Student: The target is a nuclear transport factor 2 family protein from an unclassified Chamaesiphon, a cyanobacterium, and the sequence may be only one domain of it. The binder is a minibinder of 87 residues, built mostly from helices. Here are the two chains.
Target: MKTTISNNVSTSSTEPLILKIDIQGIHEPIIYEYFARLNNGEFTATAELFAAQGCLNPPFDKQLQGREAIAQYLEKEAKGIKFLPEYGEILTSVGTASSLDSCDRTQYQIQGKVEINWFTVNISWSMQLNSAKEIMLIEVKLLADLEDLLSFSRI
Starting binder: NEEEEEEAEEKIEFLLNFFLFILKKEGEEEEEEEIEEEEEELRKKLKGMTRLSLYLLAEKAEQELEENGGNPEGLASFFKKPLDSNQ

Co-folded model of the target and the binder:
């Protein structure tokens, strides 16, 4: 926060409205870059974070395989969505050396929200990265949380 | 593809019925002309959404109906008024 206090031009409302992403428990730069690129509308660049054979499982469609399919989907569908990841944890798989490349993946579970004009939705992201820090899989699921719905209705 | 378009239209019709039912249930006696204008405005907003955003909204509405046992009693406060002109 101190780095945002530049030379004061009085009251510093001059900061651009950039979403600051802070995911408690997650420090992997590739995960932060994924959400930052999505929030900036950089969908082709988002797809480039995936491995060439990487996959995205969107919530209402079949699995998308490969960077081109992922980029086309994001261009078509993700405009106007603000991604708000909030918490995450690392779920390292059992590190048996007998498995092929799946033993070298780091699995992350991330929870938060997406915001769309009139409403928010609680979302869970499951993400797997390979040892080269490329995204191998993202699975997106809606969280059915009645408490959030009732809290929204009070506002 | 044609199946996706049909599915999106079904979601739009569901959401139209969902929101219009809530508005009538809130007990305001509106003239038919006002109701038709509100319906057309809402349909326009729904048709302007991406398919992903539309499906997220429909899923949220379906979950609210299921949790209320098909009774929309608490649904009027579920959404901020989506017809607010400048936001």
């Amino acid at each position: 926060m101190k780095t945002t206090i530049s030379n004061n031009v009085s009251t510093s409302s001059t900061e651009p409205l950039i979403l600051k992403i802070d995911i408690q428990g997650i420090h992997e730069p590739i995960i932060y870059e994924y959400f930052a690129r999505l929030n900036n509308g950089e969908f082709t660049a988002t797809a480039e974070l995936f491995a060439a054979q990487g996959c995205l499982n969107p919530p209402f469609d079949k699995q998308l395989q490969g960077r081109e399919a992922i980029a086309q989907y994001l261009e078509k569908e993700a405009k106007g969505i603000k991604f708000l990841p909030e918490y995450g944890e690392i779920l390292t798989s059992v590190g048996t050396a007998s498995s092929l490349d799946s033993c070298d993946r780091t699995q992350y579970q991330i929870q938060g929200k997406v915001e769309i004009n009139w409403f928010t939705v609680n979302i869970s992201w499951s993400m797997q990265l390979n040892s080269a820090k490329e995204i191998m899989l993202i699975e997106v699921k809606l969280l059915a949380d009645l408490e959030d719905l009732l809290s929204f209705s009070r506002i | 593809n044609e199946e996706e378009e049909e599915e999106a239209e079904e979601k739009i019709e569901f959401l139209l019925n969902f929101f219009l039912f809530i508005l009538k249930k809130e007990g305001e006696e509106e003239e038919e002309e006002e109701i038709e204008e509100e319906e057309e405005e809402l349909r326009k907003k729904l048709k302007g959404m991406t398919r992903l955003s539309l499906y997220l909204l429909a899923e949220k509405a379906e979950q609210e109906l299921e949790e209320n046992g098909g009774n929309p009693e608490g649904l009027a406060s579920f959404f901020k008024k989506p017809l607010d002109s400048n936001q």
What does the binding site look like?

Tutor: Much of it is greasy. Strand residues V114, I116, F119, V121 and L142 offer hydrophobic surface, with W118, P59, F60, I81 and L143 on nearby loops. Charge comes from D61, E77 and D148 on the acidic side and K76 and K79 on the basic side. No laboratory measurements stand behind what follows: the structures and the effects on binding are all computed predictions.

Student: Trial 1 makes the edit E59→G. E59 sits in the binder's helix 3 and packs against the target's L142. Should E59→G be avoided?

Tutor: Not necessarily; it is predicted to be neutral, so the running best is still the starting design. G59 hardly reaches L142, and the modelled pose shifts. L56 loses F119 and L142, while the binder's F79 gains W118. Those gains and losses may roughly cancel.

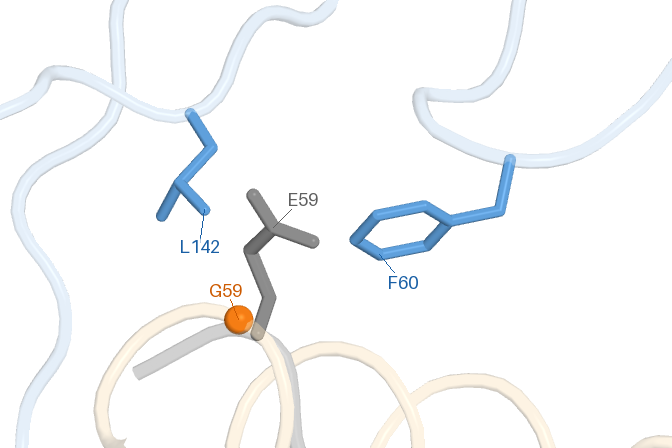
E59→G in close-up, with the old side chain gray, the new one orange and the target's F60 and L142 blue. Dashes in these pictures mark polar contacts in a single prediction; a bond that most other predictions lack is treated as absent in the text.

Student: Trial 2 is Y55→M, also in helix 3. Y55 packs on the target's F60. Were the binder to carry this edit, how would it fare against the running best?

Tutor: Likely on par, by prediction, so the running best doesn't change. M55 still packs on F60, probably because methionine is also large and greasy enough for that contact. Elsewhere the pose shifts, and R51 loses its salt bridge with the target's E77.

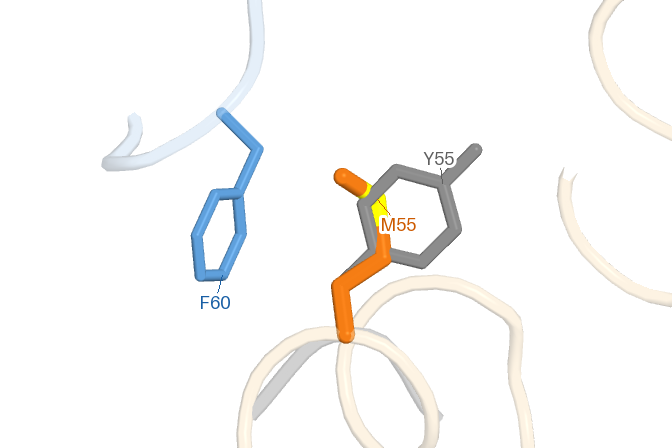
Y55→M beside the target's F60.

Student: Trial 3 turns to L52→F. L52 is in helix 3, packs on the target's P59, F60, E77 and I81, and makes a hydrogen bond from its own backbone to E77. Is this variant predicted to improve on the running best?

Tutor: No, it is a large step backward in the predictions, and the edit is dropped. The modelling doesn't settle on a trustworthy pose, so there are no new contacts to read. Phenylalanine is bulkier than leucine, and the likely reason is that this spot has no room for it.

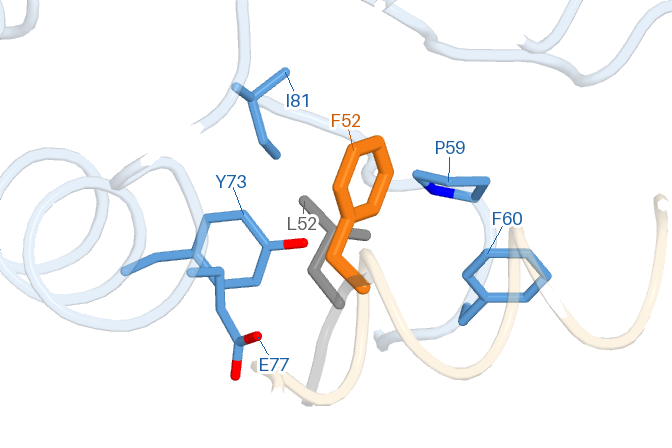
L52→F with the target's P59, F60, Y73, E77 and I81.

Student: Trial 4 is E64→I. E64 lies in helix 3 and only grazes the target's L149. Rate it: helps, hurts or neutral?

Tutor: Neutral, as predicted, and the running best stays put. I64 now packs on F119, a sensible greasy pairing. But the pose shifts, R51 loses its salt bridge with E77, and K60 loses its hydrogen bond to the backbone of T120, which may offset the gain.

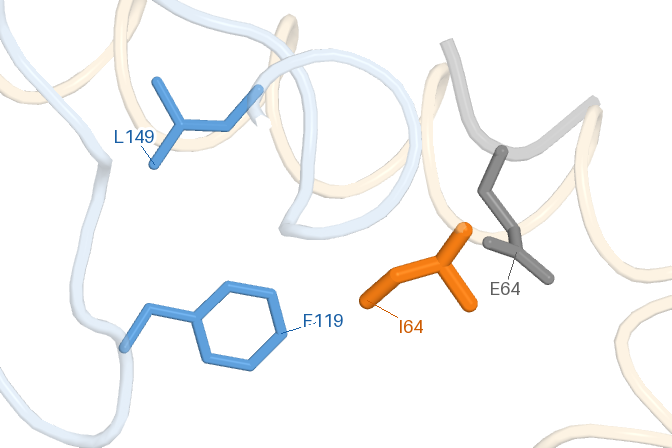
E64→I with the target's F119 and L149.

Student: Trial 5 is E67→A, further along helix 3. E67 packs on the target's L146. Should this edit be avoided?

Tutor: No, it is predicted to improve binding, and E67→A is carried forward in the new running best. A67 has no steady contact with the target, and K60 and F78 both lose L149, so the gain doesn't come from added contacts. One plausible reason is that a charged glutamate is a poor partner for a greasy leucine.

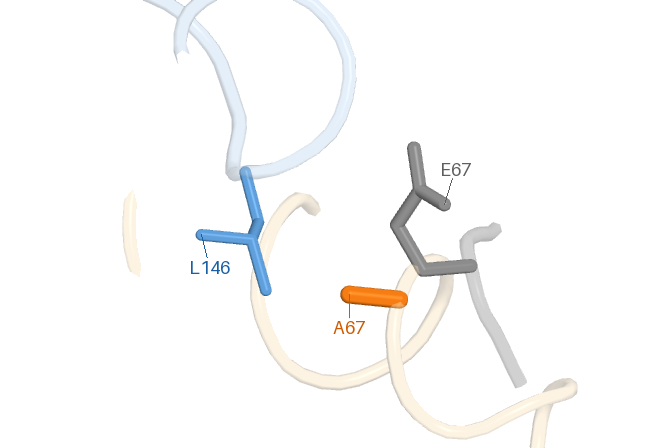
E67→A near the target's L146.

Student: Trial 6 builds on that with two edits, M49→V and P82→I. M49, in the loop before helix 3, packs on the target's F119; P82, in helix 4, packs on W118. How would the pair fare against the running best?

Tutor: Likely much worse, according to the predictions, so neither edit is kept. No reliable pose emerges, which leaves the new contacts unknown. This trial alone can't say which edit does the damage.

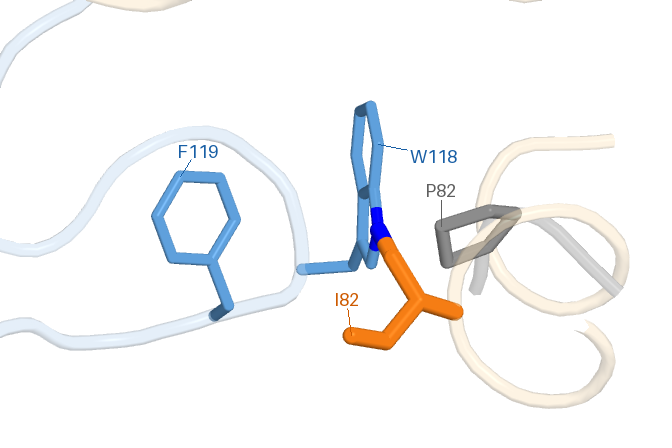
P82→I, one of the trial's two edits, with the target's W118 and F119.

Student: Trial 7 pairs L52→Y with S53→L. L52 has the contacts we covered, and its neighbour S53 packs on the target's I116. Is the variant predicted to be an improvement?

Tutor: No, it is far behind the running best in the predictions, and both edits are dropped. Again the model gives no pose worth trusting. The result would fit a poor match for tyrosine at 52, but the S53 edit can't be judged from the pair.

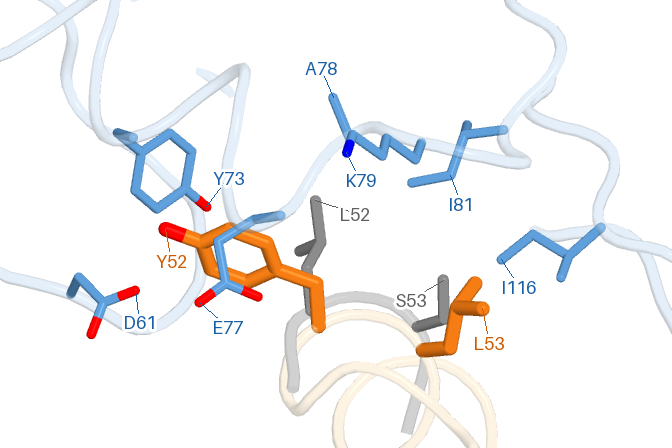
L52→Y and S53→L laid onto the earlier design's pose, with the target's D61, Y73, E77, A78, K79, I81 and I116.

Student: Trial 8 is G27→R, in a loop of the binder. G27 has no steady contact with the target. Helps, hurts or neutral?

Tutor: It hurts, by prediction, and the running best stands. R27 doesn't make a steady contact either, so the contacts don't explain the loss.

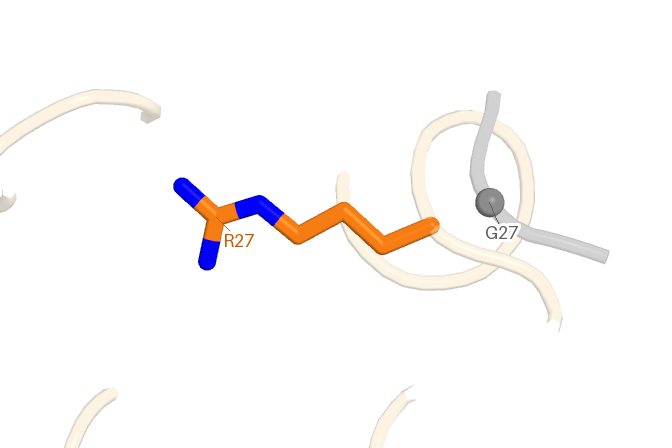
G27→R, with no target residue close enough to be drawn.

Student: Trial 9 combines S53→D with Y55→M. S53 packs on the target's I116 and Y55 on F60. Should this pair be avoided?

Tutor: Yes, predicted binding drops sharply, and neither edit is carried forward. No dependable pose comes out. Y55→M is neutral by itself in the starting design, so suspicion falls on S53→D, perhaps because it sets a charge against greasy I116. The backgrounds differ, though, so that isn't proof.

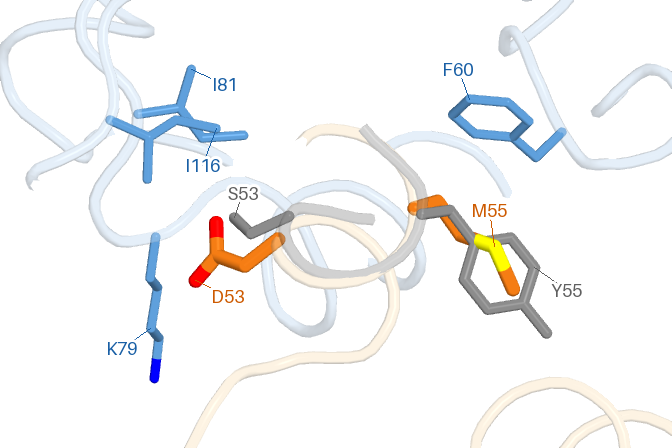
S53→D and Y55→M laid onto the earlier design's pose, with the target's F60, K79, I81 and I116.

Student: Trial 10 tests L52→Y alone, replacing the leucine that packs on P59, F60, E77 and I81. How would it compare with the running best?

Tutor: Likely far worse, the predictions say, so leucine stays. This time there is a pose to inspect. Y52 keeps P59, E77, I81 and the backbone hydrogen bond to E77, but loses F60. That seems a small change for so large a drop; tyrosine's extra bulk and polar hydroxyl may suit the spot badly.

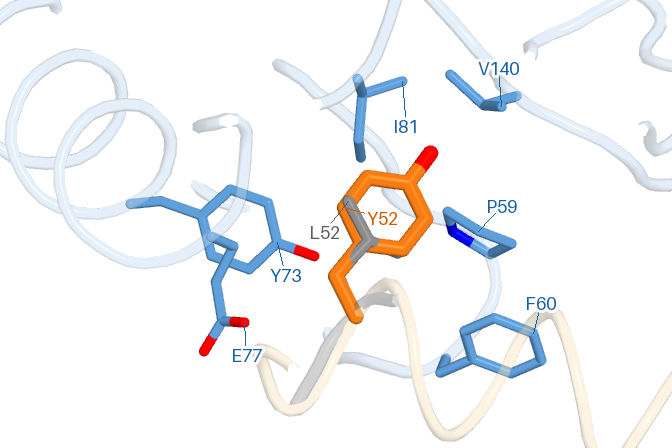
L52→Y with the target's P59, F60, Y73, E77, I81 and V140.

Student: Trial 11 shrinks two helix 3 residues, with L52→V and L56→S. L56 packs on the target's F60, I116, F119, V121 and L142. Is this predicted to beat the running best?

Tutor: No, it falls far short in the predictions, and both edits are dropped. There is no confident model of the new contacts. Serine is small and polar, so it would probably fill L56's greasy surroundings poorly, but the two edits aren't separated here.

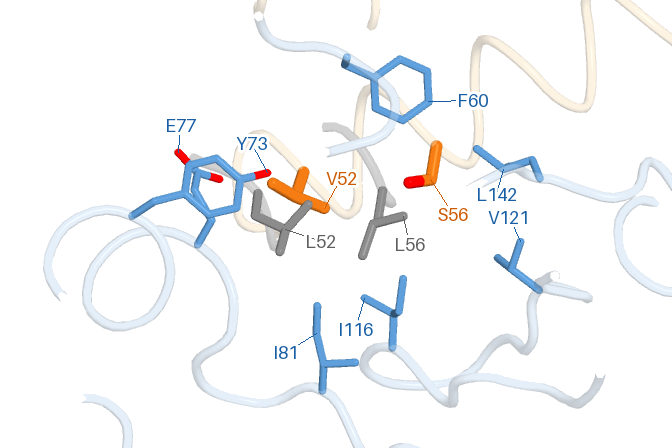
L52→V and L56→S with the target's F60, Y73, E77, I81, I116, V121 and L142.

Student: Trial 12 makes L52→V by itself, at the same leucine. Helps, hurts or neutral?

Tutor: It hurts, by prediction, though less than the pair in trial 11, which suggests L56→S carries a cost of its own. The running best is unchanged. V52 keeps the backbone hydrogen bond and its packing on E77 but loses P59, F60 and I81, likely because valine is shorter.

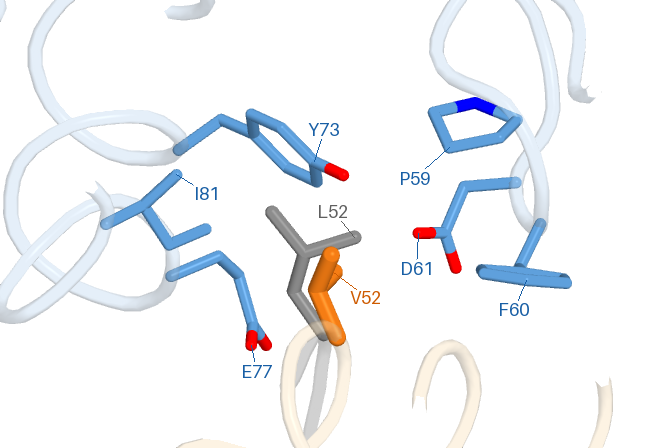
L52→V with the target's P59, F60, D61, Y73, E77 and I81.

Student: Trial 13 changes helix 4 with F79→D and P82→K. F79 only brushes the target's W118, while P82 packs on it. Should the pair be avoided?

Tutor: Yes, predicted binding drops, and neither edit is kept. Yet K82 gains a salt bridge with the target's E115 and packs on N117 and W118, while D79 still just brushes W118. The contacts don't explain the loss, and the edits can't be told apart.

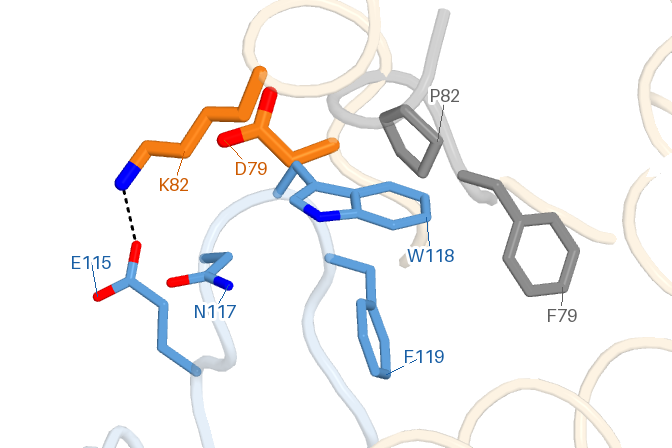
F79→D and P82→K, with the old binder laid onto the new pose, near the target's E115, N117, W118 and F119.

Student: Trial 14 takes M49→V alone, at the loop methionine that packs on F119. How would it fare against the running best?

Tutor: Likely worse, in the predictions, so M49 stays. The pose shifts and V49 packs on I116 instead. F19 and F79 pick up F119, but L57 trades W118 for I116. Valine's smaller side chain may simply cover less of the surface.

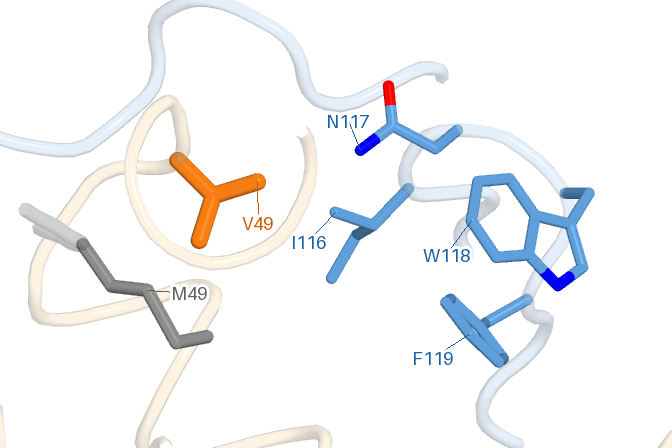
M49→V with the target's I116, N117, W118 and F119.

Student: Trial 15 pairs L52→K with F79→L. L52 has its usual greasy neighbours, and F79 only brushes W118. Is the variant predicted to be an improvement?

Tutor: No, it is a large step backward by prediction, and both edits are dropped. The model offers no trustworthy pose. A charged lysine among P59, F60 and I81 is a likely culprit, but F79→L comes along with it.

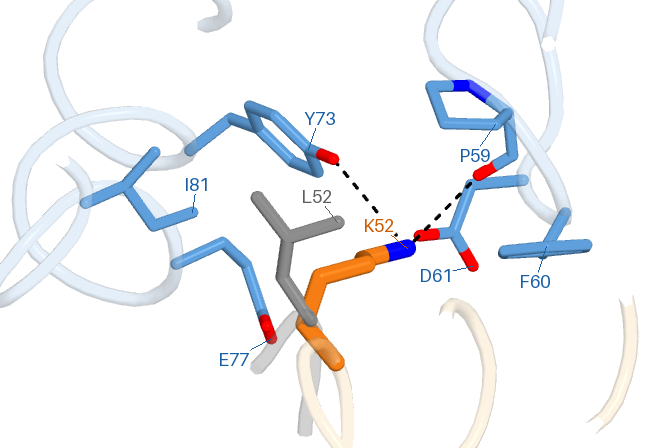
L52→K with the target's P59, F60, D61, Y73, E77 and I81.

Student: Trial 16 pairs Q63→M in helix 3 with P82→G in helix 4. Q63 packs on the target's A144 and hydrogen-bonds to its backbone; P82 packs on W118. Helps, hurts or neutral?

Tutor: It helps, according to the predictions, and both edits join E67→A in the new running best. M63 gives up A144 and packs on L142, a greasy match that may contribute. G82 hardly meets W118, but F78 gains a backbone hydrogen bond to W118 and R51 now packs on E77. The credit can't be divided between the two edits.

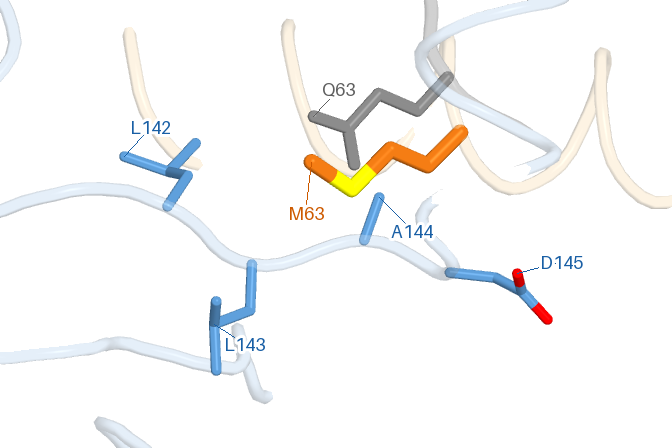
Q63→M with the target's L142, L143, A144 and D145.

Student: Trial 17 pairs L65→R with K81→A. L65, in helix 3, has no steady contact with the target; K81, in helix 4, packs on W118. Should these be avoided?

Tutor: Yes, predicted binding drops, and the running best keeps L65 and K81. R65 still finds no steady contact, A81 hardly reaches W118, and K60 stops packing on T120. Losing lysine's longer side chain beside W118 may matter, but the edits aren't separated.

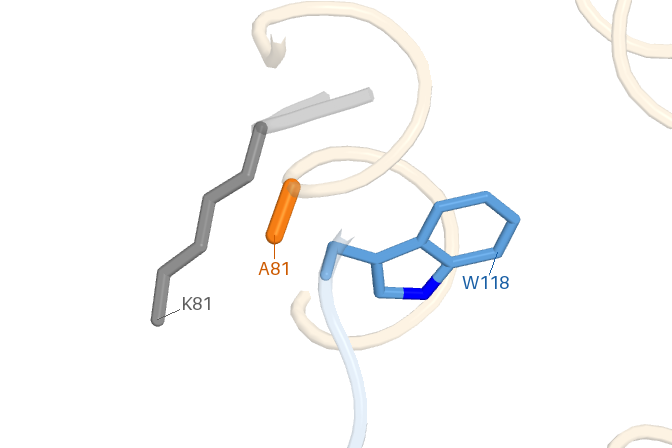
K81→A beside the target's W118.

Student: So which design comes out best overall?

Tutor: The one from trial 16, carrying E67→A, Q63→M and P82→G. It is predicted to be far better than the start, with a confidently modelled interface.
Final binder: NEEEEEEAEEKIEFLLNFFLFILKKEGEEEEEEEIEEEEEELRKKLKGMTRLSLYLLAEKAEMELEANGGNPEGLASFFKKGLDSNQ

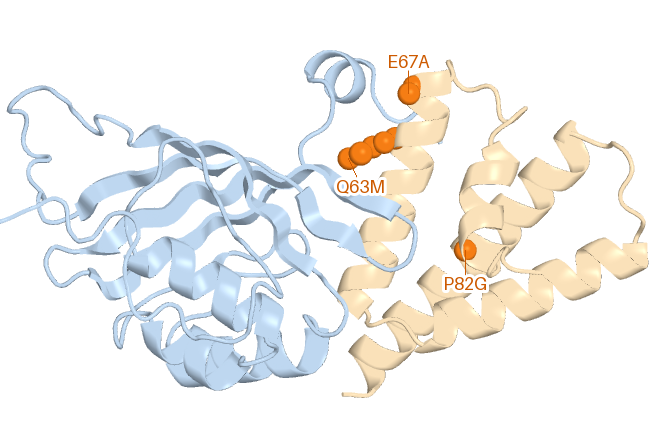
The whole final complex, with the target pale blue, the binder pale orange and the side chains that differ from the start as orange spheres.

Student: What does this target want from a binder?

Tutor: The predictions favor a greasy helix 3 with polar anchors at its edges. L52 is the most clearly tested position: phenylalanine, tyrosine and valine all lose there on their own, so it wants leucine's size and no charge. L56 should also stay large and greasy, since adding L56→S to L52→V makes matters worse. M49 is favored over valine, and Y55 tolerates methionine in the starting design.

The anchors are R51, which pairs with the target's D61 and E77, T50, which hydrogen-bonds to E77's backbone, and K60, which does the same at T120. None of them is edited in these trials, so their value is inferred from contacts alone.

At 67, small alanine beats an acid facing L146. M63 and G82 are favored only as a pair, and isoleucine at 82 looks costly, since adding it to M49→V deepens the loss. Avoid bulk, shortening or charge at 52, and be wary of an acid at 53 and of trimming K81, though those last two warnings rest on paired edits. A new contact isn't enough by itself: K82 gains a salt bridge in a variant that is still predicted to be worse.